Researcher: Which surface of the target does this nanobody cover?

Modeller: A patch of loops, with a neighbouring strand and helix, on a DUF448 domain-containing protein from a Clostridiales bacterium. All structures and outcomes here come from computation, not experiment.

Researcher: The target sequence is: MAKKIPMRMCVSCRERFAKKDLIRIVASADGTVQVDPTGRMPGRGAYVCHNPECMKKAVEHQQFDRGLHRKVDPDTIRPQLDQVKEDAPEK

The starting nanobody is: QVQLQESGGGLVQAGGSLRLSCAASGSGFSKYAIGWYRQAPGKQRELVAVIYGVTTYYADSVKGRFTISRDNAKNTVYLQMDSLRPEDTAVYYCNAQTVLHLGLEYWGQGTQVTVSS

Here is the predicted structure of the unmutated complex.
């Protein structure tokens, strides 16, 4: 049997992607919310795809809140996602 | 590809300090998330700290004692380890990982840290 590839839904466009191809946002037990570049940080995760519009909407429309079960301050997460956009491959 | 070289490990008494260095060669250093992991004998490798852009993360067991920092001009990440305890004894590994392709990661060879009581 082929192994199942873990799939997750982008909080913005709601399409499913392989988990490895998504950006993970993690909520730690202490209330900290941050980008998890390793996929290994403990806590509840929510995911957004690499589409810059999805990242923008996820911040501006607070779309991480449901997946993380807590309020996410846009001003906290925006700089971290901006770094991801700057690191994306050029076309 | 990125090659990583750890240094700075050694033997230290409890309560002491060490600074680990992870020097990277190759292109694109600033785009990687750099992490420190450790593995004690008989235990699984565990995440200790990560730095990515302006974001840092610390495992609960090291918060307040360890500080990760990055010098992009030198392509080097540091782990300052203060107030060391015997349970910090482990091989410490540097890891480089892209945030956009989690399957692409690189490891250093490890550096031993031994904390005596």
């Amino acid at each position: 049997m082929a192994k199942k590839i873990p799939m997750r839904m982008c909080v913005s466009c709601r399409e499913r992607f392989a988990k490895k191809d998504l950006i993970r946002i993690v909520a730690s037990a202490d209330g900290t919310v941050q980008v998890d570049p390793t996929g290994r940080m403990p806590g509840r995760g929510a995911y957004v795809c690499h589409n810059p519009e999805c990242m923008k909407k996820a911040v501006e429309h607070q779309q991480f809140d449901r997946g993380l079960h807590r309020k996410v301050d846009p001003d906290t997460i925006r700089p971290q996602l901006d770094q991801v956009k700057e690191d994306a491959p050029e076309k | 590809q990125v090659q990583l070289q750890e240094s700075g490990g050694g033997l230290v008494q409890a309560g002491g300090s060490l600074r680990l260095s992870c020097a990277a060669s190759g292109s694109g250093f600033s785009k990687y998330a750099i992490g420190w992991y450790r593995q004690a004998p008989g235990k699984q490798r565990e995440l200790v700290a990560v730095i990515y852009g302006v974001t840092t993360y610390y495992a609960d067991s090291v918060k307040g004692r360890f500080t990760i920092s990055r010098d992009n001009a030198k392509n080097t990440v540091y782990l300052q380890m203060d107030s060391l305890r015997p349970e910090d004894t482990a091989v410490y590994y540097c890891n480089a990982q892209t945030v956009l392709h989690l399957g692409l990661e690189y490891w250093g060879q490890g550096t031993q840290v031994t904390v005596s009581s």

Numbering runs sequentially along each chain, not by an antibody scheme. Is the nanobody mutant with S30G and Y52R a tighter or looser binder?

Modeller: Far looser, by prediction. In CDR2, Y52 rests against target P37, Q83, V84 and D87 and hydrogen-bonds to that aspartate, while S30 in CDR1 only grazes it. The mutant cannot be placed reliably, so blaming the lost ring is an inference. The starting design remains the current lead.

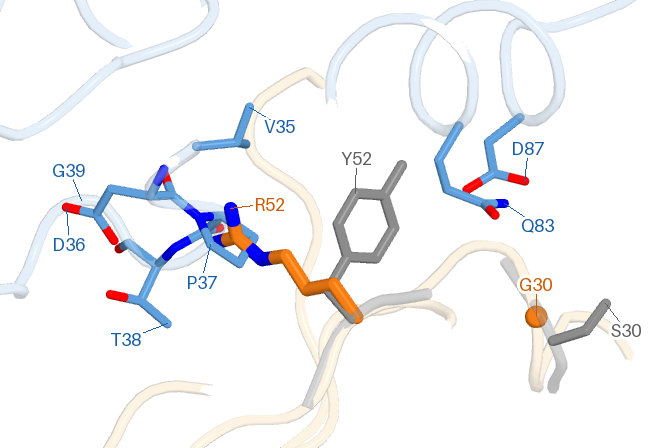
Y52R and S30G are overlaid on the earlier pose near target P37, Q83 and D87, with old side chains gray, new ones orange and target residues blue. In every panel, a dashed line is a polar contact in that particular model; the text goes by what most predictions agree on, which may be fewer bonds.

Researcher: Do Y57A and E105Y weaken or strengthen the grip?

Modeller: They greatly weaken the predicted grip. In CDR2, alanine still touches target M41 but misses P42. In CDR3, tyrosine gives up the salt bridge to target R40, which also loses the binder's framework Y37. Either mutation could be responsible.

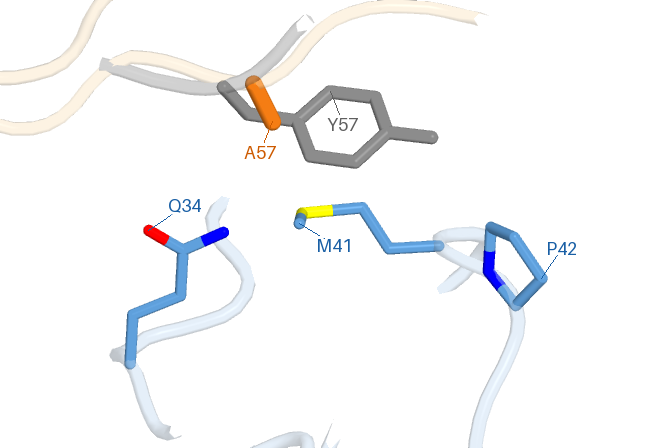
Y57A is shown with target Q34, M41 and P42.

Researcher: With T98R and G103D, does it bind more tightly or more loosely?

Modeller: More tightly in the model, making this the current lead. Both CDR3 positions have little or no contact beforehand. Now R98 hydrogen-bonds to the backbone of target D87 and touches target P89, while D103 forms a salt bridge with target K20. Longer reach and complementary charge may both help.

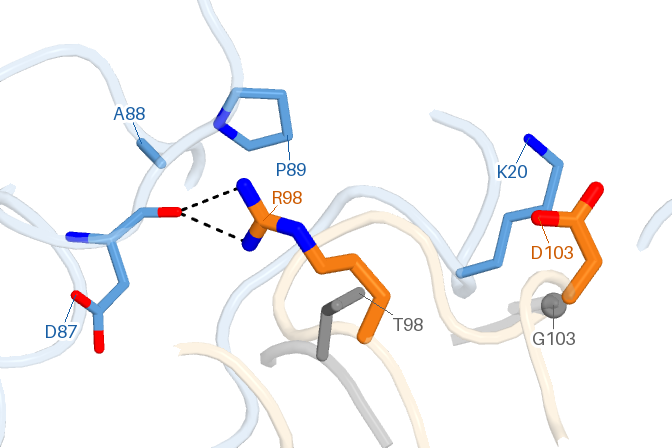
T98R and G103D are shown with target K20, D87 and P89.

Researcher: Do L100V and H101S make a tighter or looser binder?

Modeller: A tighter one, by prediction, and both carry forward. Valine keeps only target P89 from leucine's broad contacts, which include target L22, H50 and V84. Position 101 trades a backbone hydrogen bond with target K20 for a hydrogen bond to target D21. That may help, but the contacts don't readily explain the gain.

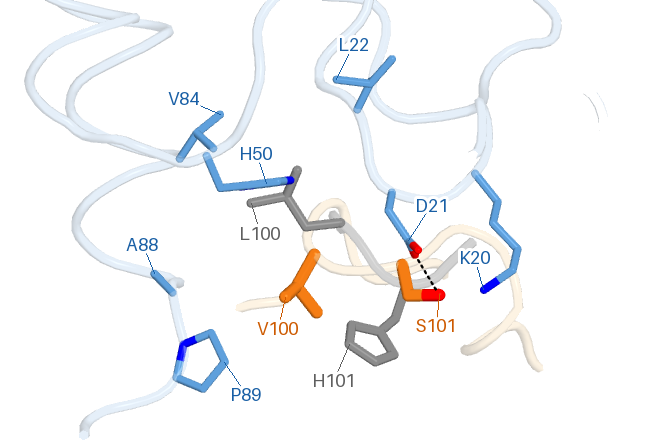
L100V and H101S are shown with target K20, D21, H50 and P89.

Researcher: What do S30Y and N95K do to the grip?

Modeller: They are predicted to weaken it sharply. Y30 only brushes target Q83. K95 loses asparagine's faint contact with target R40, and binder Y37 and E105 both release that arginine. A new positive charge nearby may disturb it.

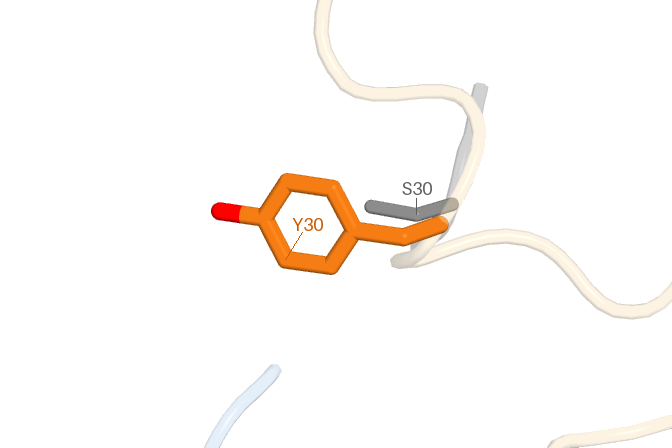
S30Y is shown with no target residue close enough to draw.

Researcher: Does the A33G, S101D mutant bind more tightly or more loosely?

Modeller: More loosely in the model. Without its methyl group, CDR1 position 33 hardly reaches target P37. Aspartate replaces the hydrogen bond to target D21 with a like charge beside it, probably adding repulsion.

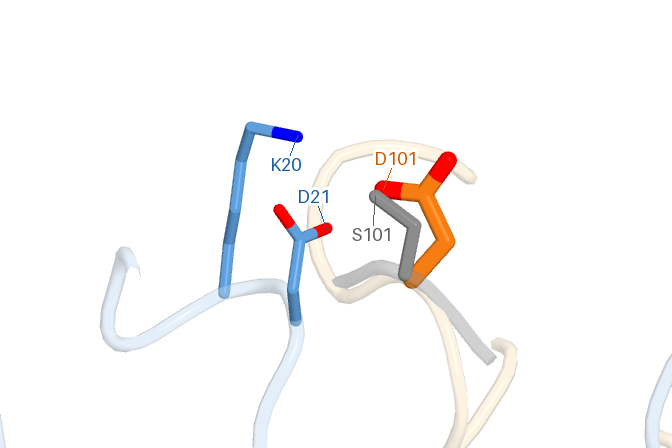
S101D is shown with target K20 and D21.

Researcher: Is K31S with S101T tighter or looser?

Modeller: Far looser, by prediction. Position 31 still touches target D87, though without a positive charge. Threonine loses the bond to target D21, perhaps because its branch misdirects the hydroxyl, and binder L102 leaves target T38.

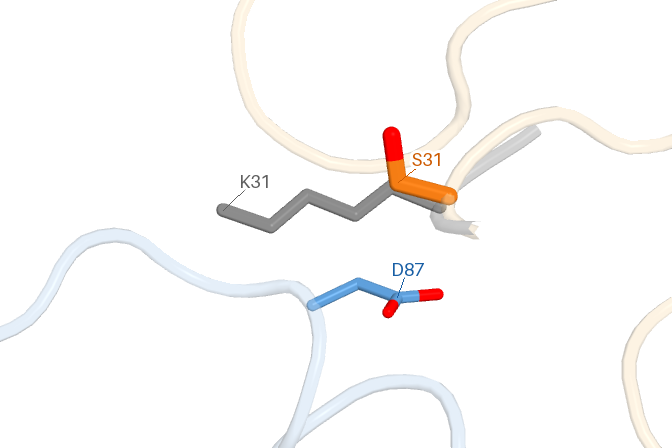
K31S is shown with target D87.

Researcher: Do T55N and Y57S strengthen or weaken the hold?

Modeller: They weaken the modelled hold considerably. N55 stays against target Q80 but loses threonine's hydrogen bond there and its contact with target Q34. S57 keeps target M41 but not P42, and binder T56 loses its backbone bond to target Q34. This stretch of CDR2 seems less well seated.

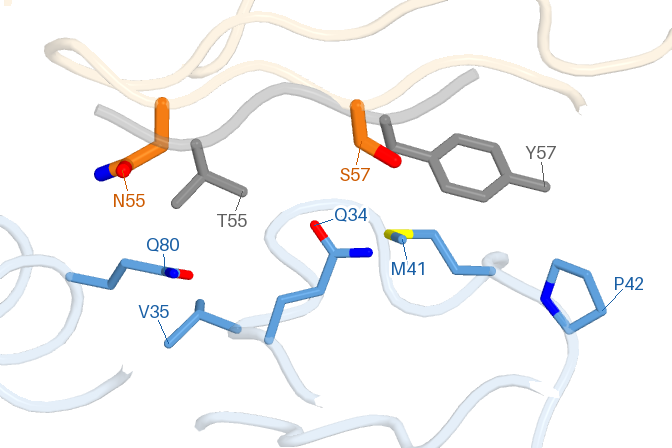
Y57S and T55N are shown with target Q34, M41, P42 and Q80.

Researcher: How does Y52R with V100T bind, compared with the current lead?

Modeller: Much more loosely, the predictions say. No dependable arrangement emerges, so the fate of V100's contact with target P89 is unknown. Both Y52R mutants behave this way, suggesting that arginine poorly replaces the ring between target P37 and the helix.

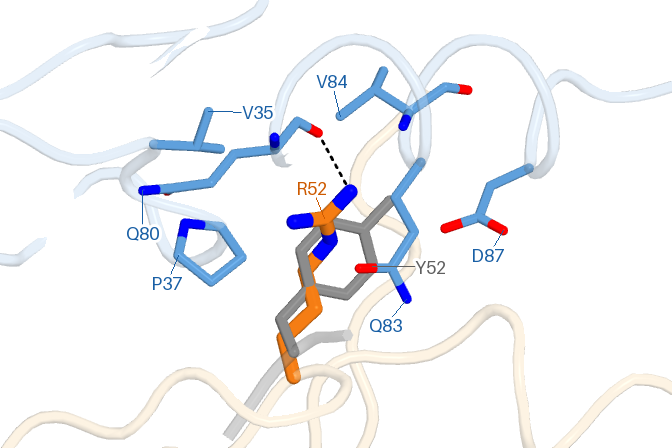
Y52R is shown with target P37, Q83, V84 and D87.

Researcher: Is the Y52F, Y57F mutant tighter or looser?

Modeller: Looser, by prediction. F57 retains target M41 and P42, and F52 retains target P37, Q83 and V84. But F52 has no hydroxyl to bond with target D87. That is a plausible cause, although the mutations aren't separated.

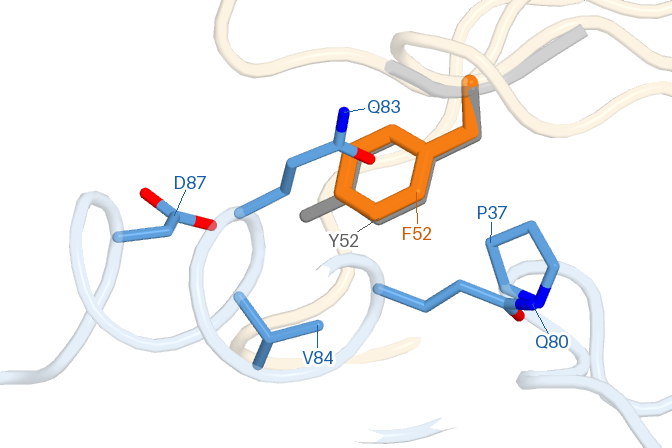
Y52F is shown with target P37, Q83, V84 and D87.

Researcher: Do R98L and S101R weaken or strengthen the grip?

Modeller: They weaken the computed grip. Leucine cannot supply arginine's hydrogen bond to the backbone of target D87. R101 gives up target D21 and brings a positive charge close to target K20, which likely repels it.

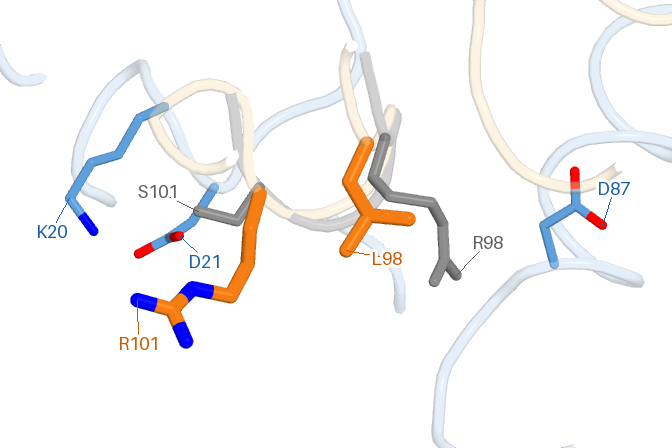
S101R and R98L are shown with target K20, D21 and D87.

Researcher: With Y52K and V100S, does it bind more tightly or more loosely?

Modeller: Far more loosely in the model. Lysine forms a salt bridge with target D87 but abandons target Q83 and V84, so charge pairing seems no substitute for the ring. S100 still touches target P89, while binder S101 loses its bond to target D21.

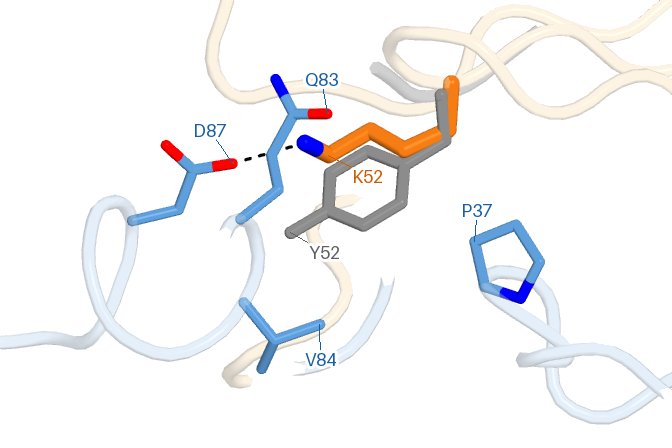
Y52K is shown with target P37, Q83, V84 and D87.

Researcher: And Y52N with Y57F, tighter or looser?

Modeller: Much looser, by prediction. N52 keeps only target P37, F57 keeps its packing, and S101 loses its bond to target D21. The Y52F mutant also carries Y57F and suffers less, which argues for an aromatic ring at 52.

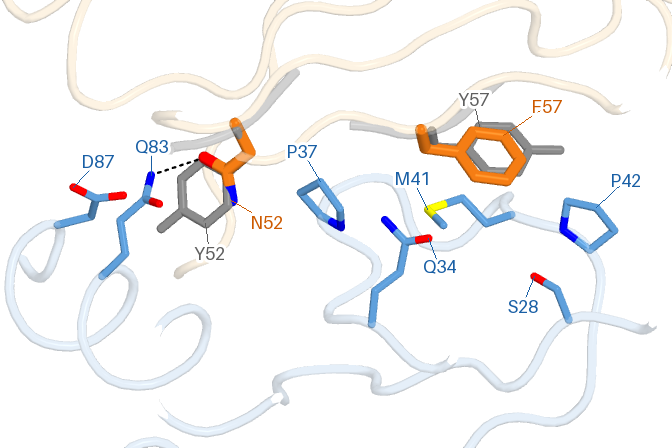
Y52N and Y57F are shown with target P37, M41, P42 and D87.

Researcher: How do Y52H and Y57T affect the grip?

Modeller: They are expected to weaken it greatly. The mutant's placement is too uncertain to read contacts. Smaller side chains may fail to cover target P37 and M41 as the tyrosines do.

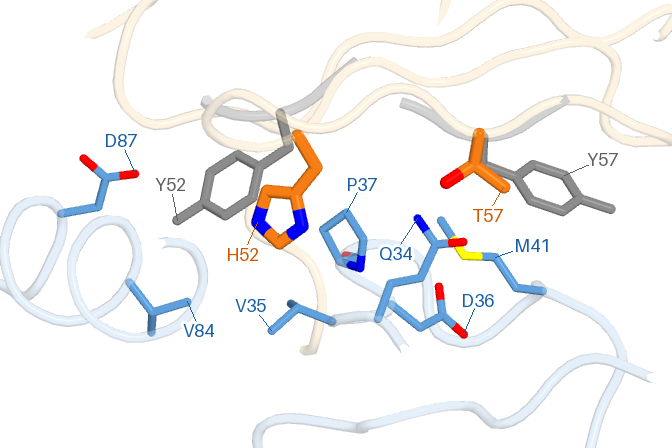
Y52H and Y57T are overlaid on the earlier pose near target P37, M41 and D87.

Researcher: Does S101V with L102D bind more tightly or more loosely?

Modeller: More loosely in the model. V101 touches target P89 instead of bonding to target D21. D102 gains a salt bridge with target K20, but loses leucine's backbone bond there and its packing against target T38. It also approaches the like-charged target D21, which may offset the bridge.

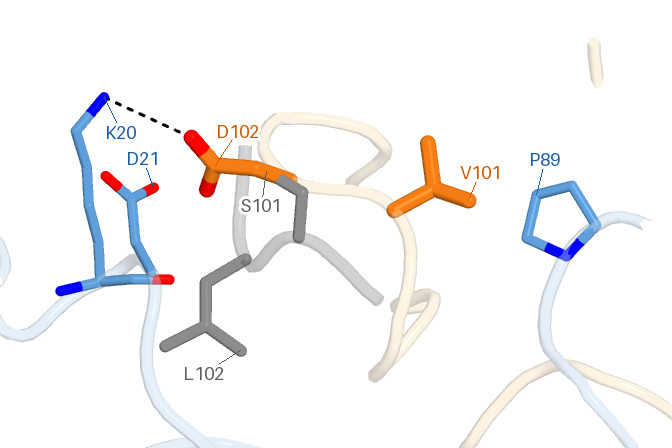
L102D and S101V are shown near target K20, D21 and P89, with the old binder overlaid on the new pose.

Researcher: Is the G53S, L102P mutant tighter or looser?

Modeller: Looser, by prediction. S53 settles against target Q83, which glycine only skims. Proline still touches target K20 but loses target T38 and the backbone hydrogen bond, possibly because it has no amide hydrogen to donate.

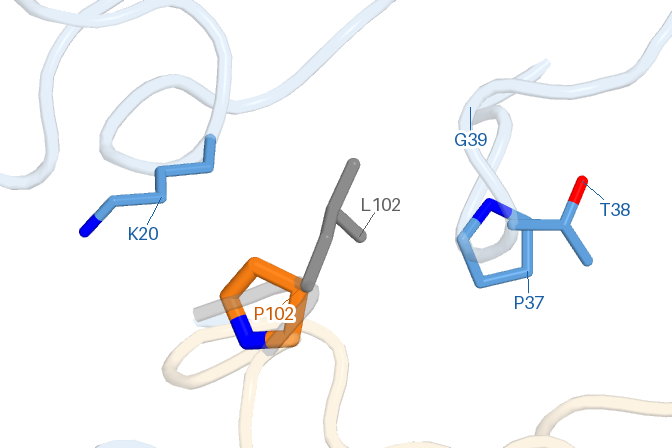
L102P is shown with target K20 and T38.

Researcher: Do G53N and D103S strengthen or weaken the hold?

Modeller: They weaken the predicted hold. N53 gains a hydrogen bond to target Q83, but S103 forfeits the salt bridge with target K20, and binder T56 loses its bond to target Q34. The losses apparently outweigh the gain.

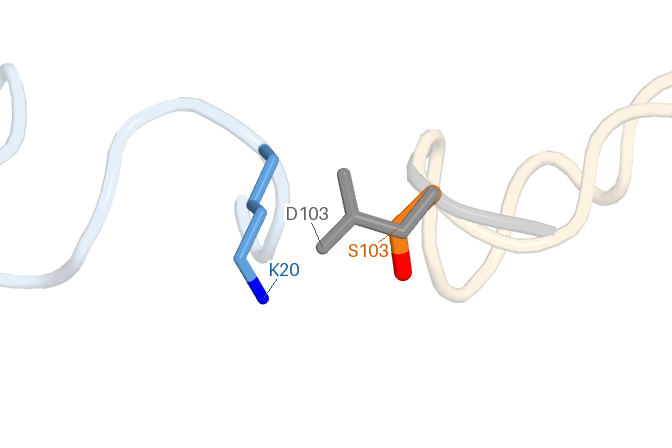
D103S is shown with target K20.

Researcher: With I34M and T55F, does it bind more tightly or more loosely?

Modeller: More tightly in the model, and both are kept. Binder position 34 has no stable target contact before or after. F55 lies against target P79 and Q80, giving up threonine's hydrogen bond to the latter and its contact with target Q34. Ring packing on the helix may explain the gain, though methionine could act indirectly.

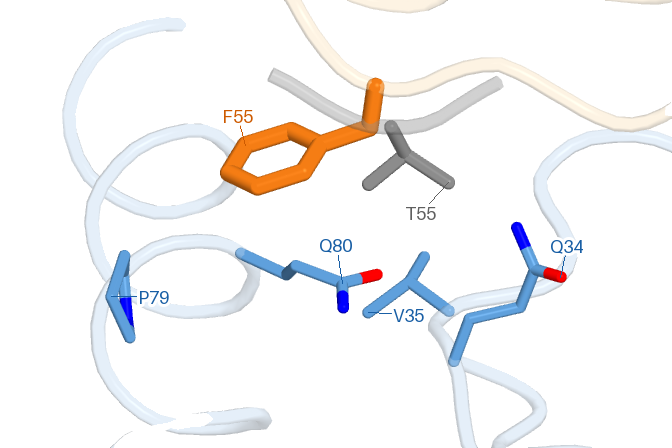
T55F is shown with target Q34, P79 and Q80.

Researcher: Which design is best overall?

Modeller: The one carrying I34M, T55F, T98R, L100V, H101S and G103D. It is predicted to bind far better than the start, with a confidently modelled interface.

Its sequence is: QVQLQESGGGLVQAGGSLRLSCAASGSGFSKYAMGWYRQAPGKQRELVAVIYGVFTYYADSVKGRFTISRDNAKNTVYLQMDSLRPEDTAVYYCNAQRVVSLDLEYWGQGTQVTVSS

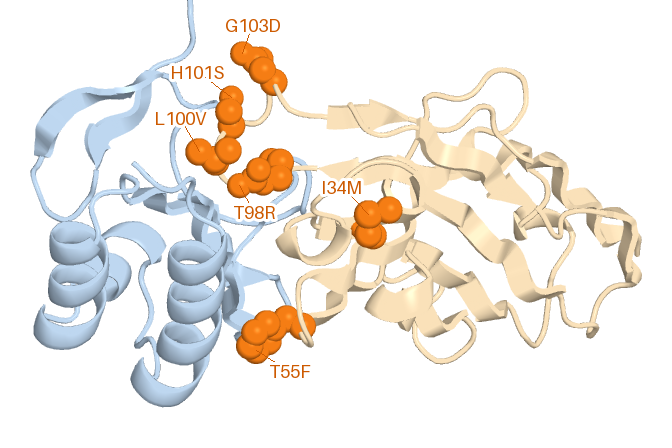
The whole final complex is shown with the target pale blue, the binder pale orange and side chains that differ from the start as orange spheres.

Researcher: What does this target want from a binder?

Modeller: The predictions favor tyrosine at binder position 52, its ring against target P37, Q83 and V84 and its hydroxyl bonded to target D87. They also favor aromatics at 55, against target P79 and Q80, and at 57, over target M41, with binder Y37 and E105 holding target R40.

In CDR3, they favor arginine at 98 for the backbone of target D87, valine at 100 beside target P89, and serine at 101 for target D21. Leucine at 102 and aspartate at 103 engage target K20 through backbone bonding and opposite charge.

They disfavor small or charged replacements for Y52, small side chains at 57, changes that release target R40, and charges at 101 or 102, where target K20 and D21 present both signs side by side. Because the mutations come in pairs, most preferences at single positions remain inferences.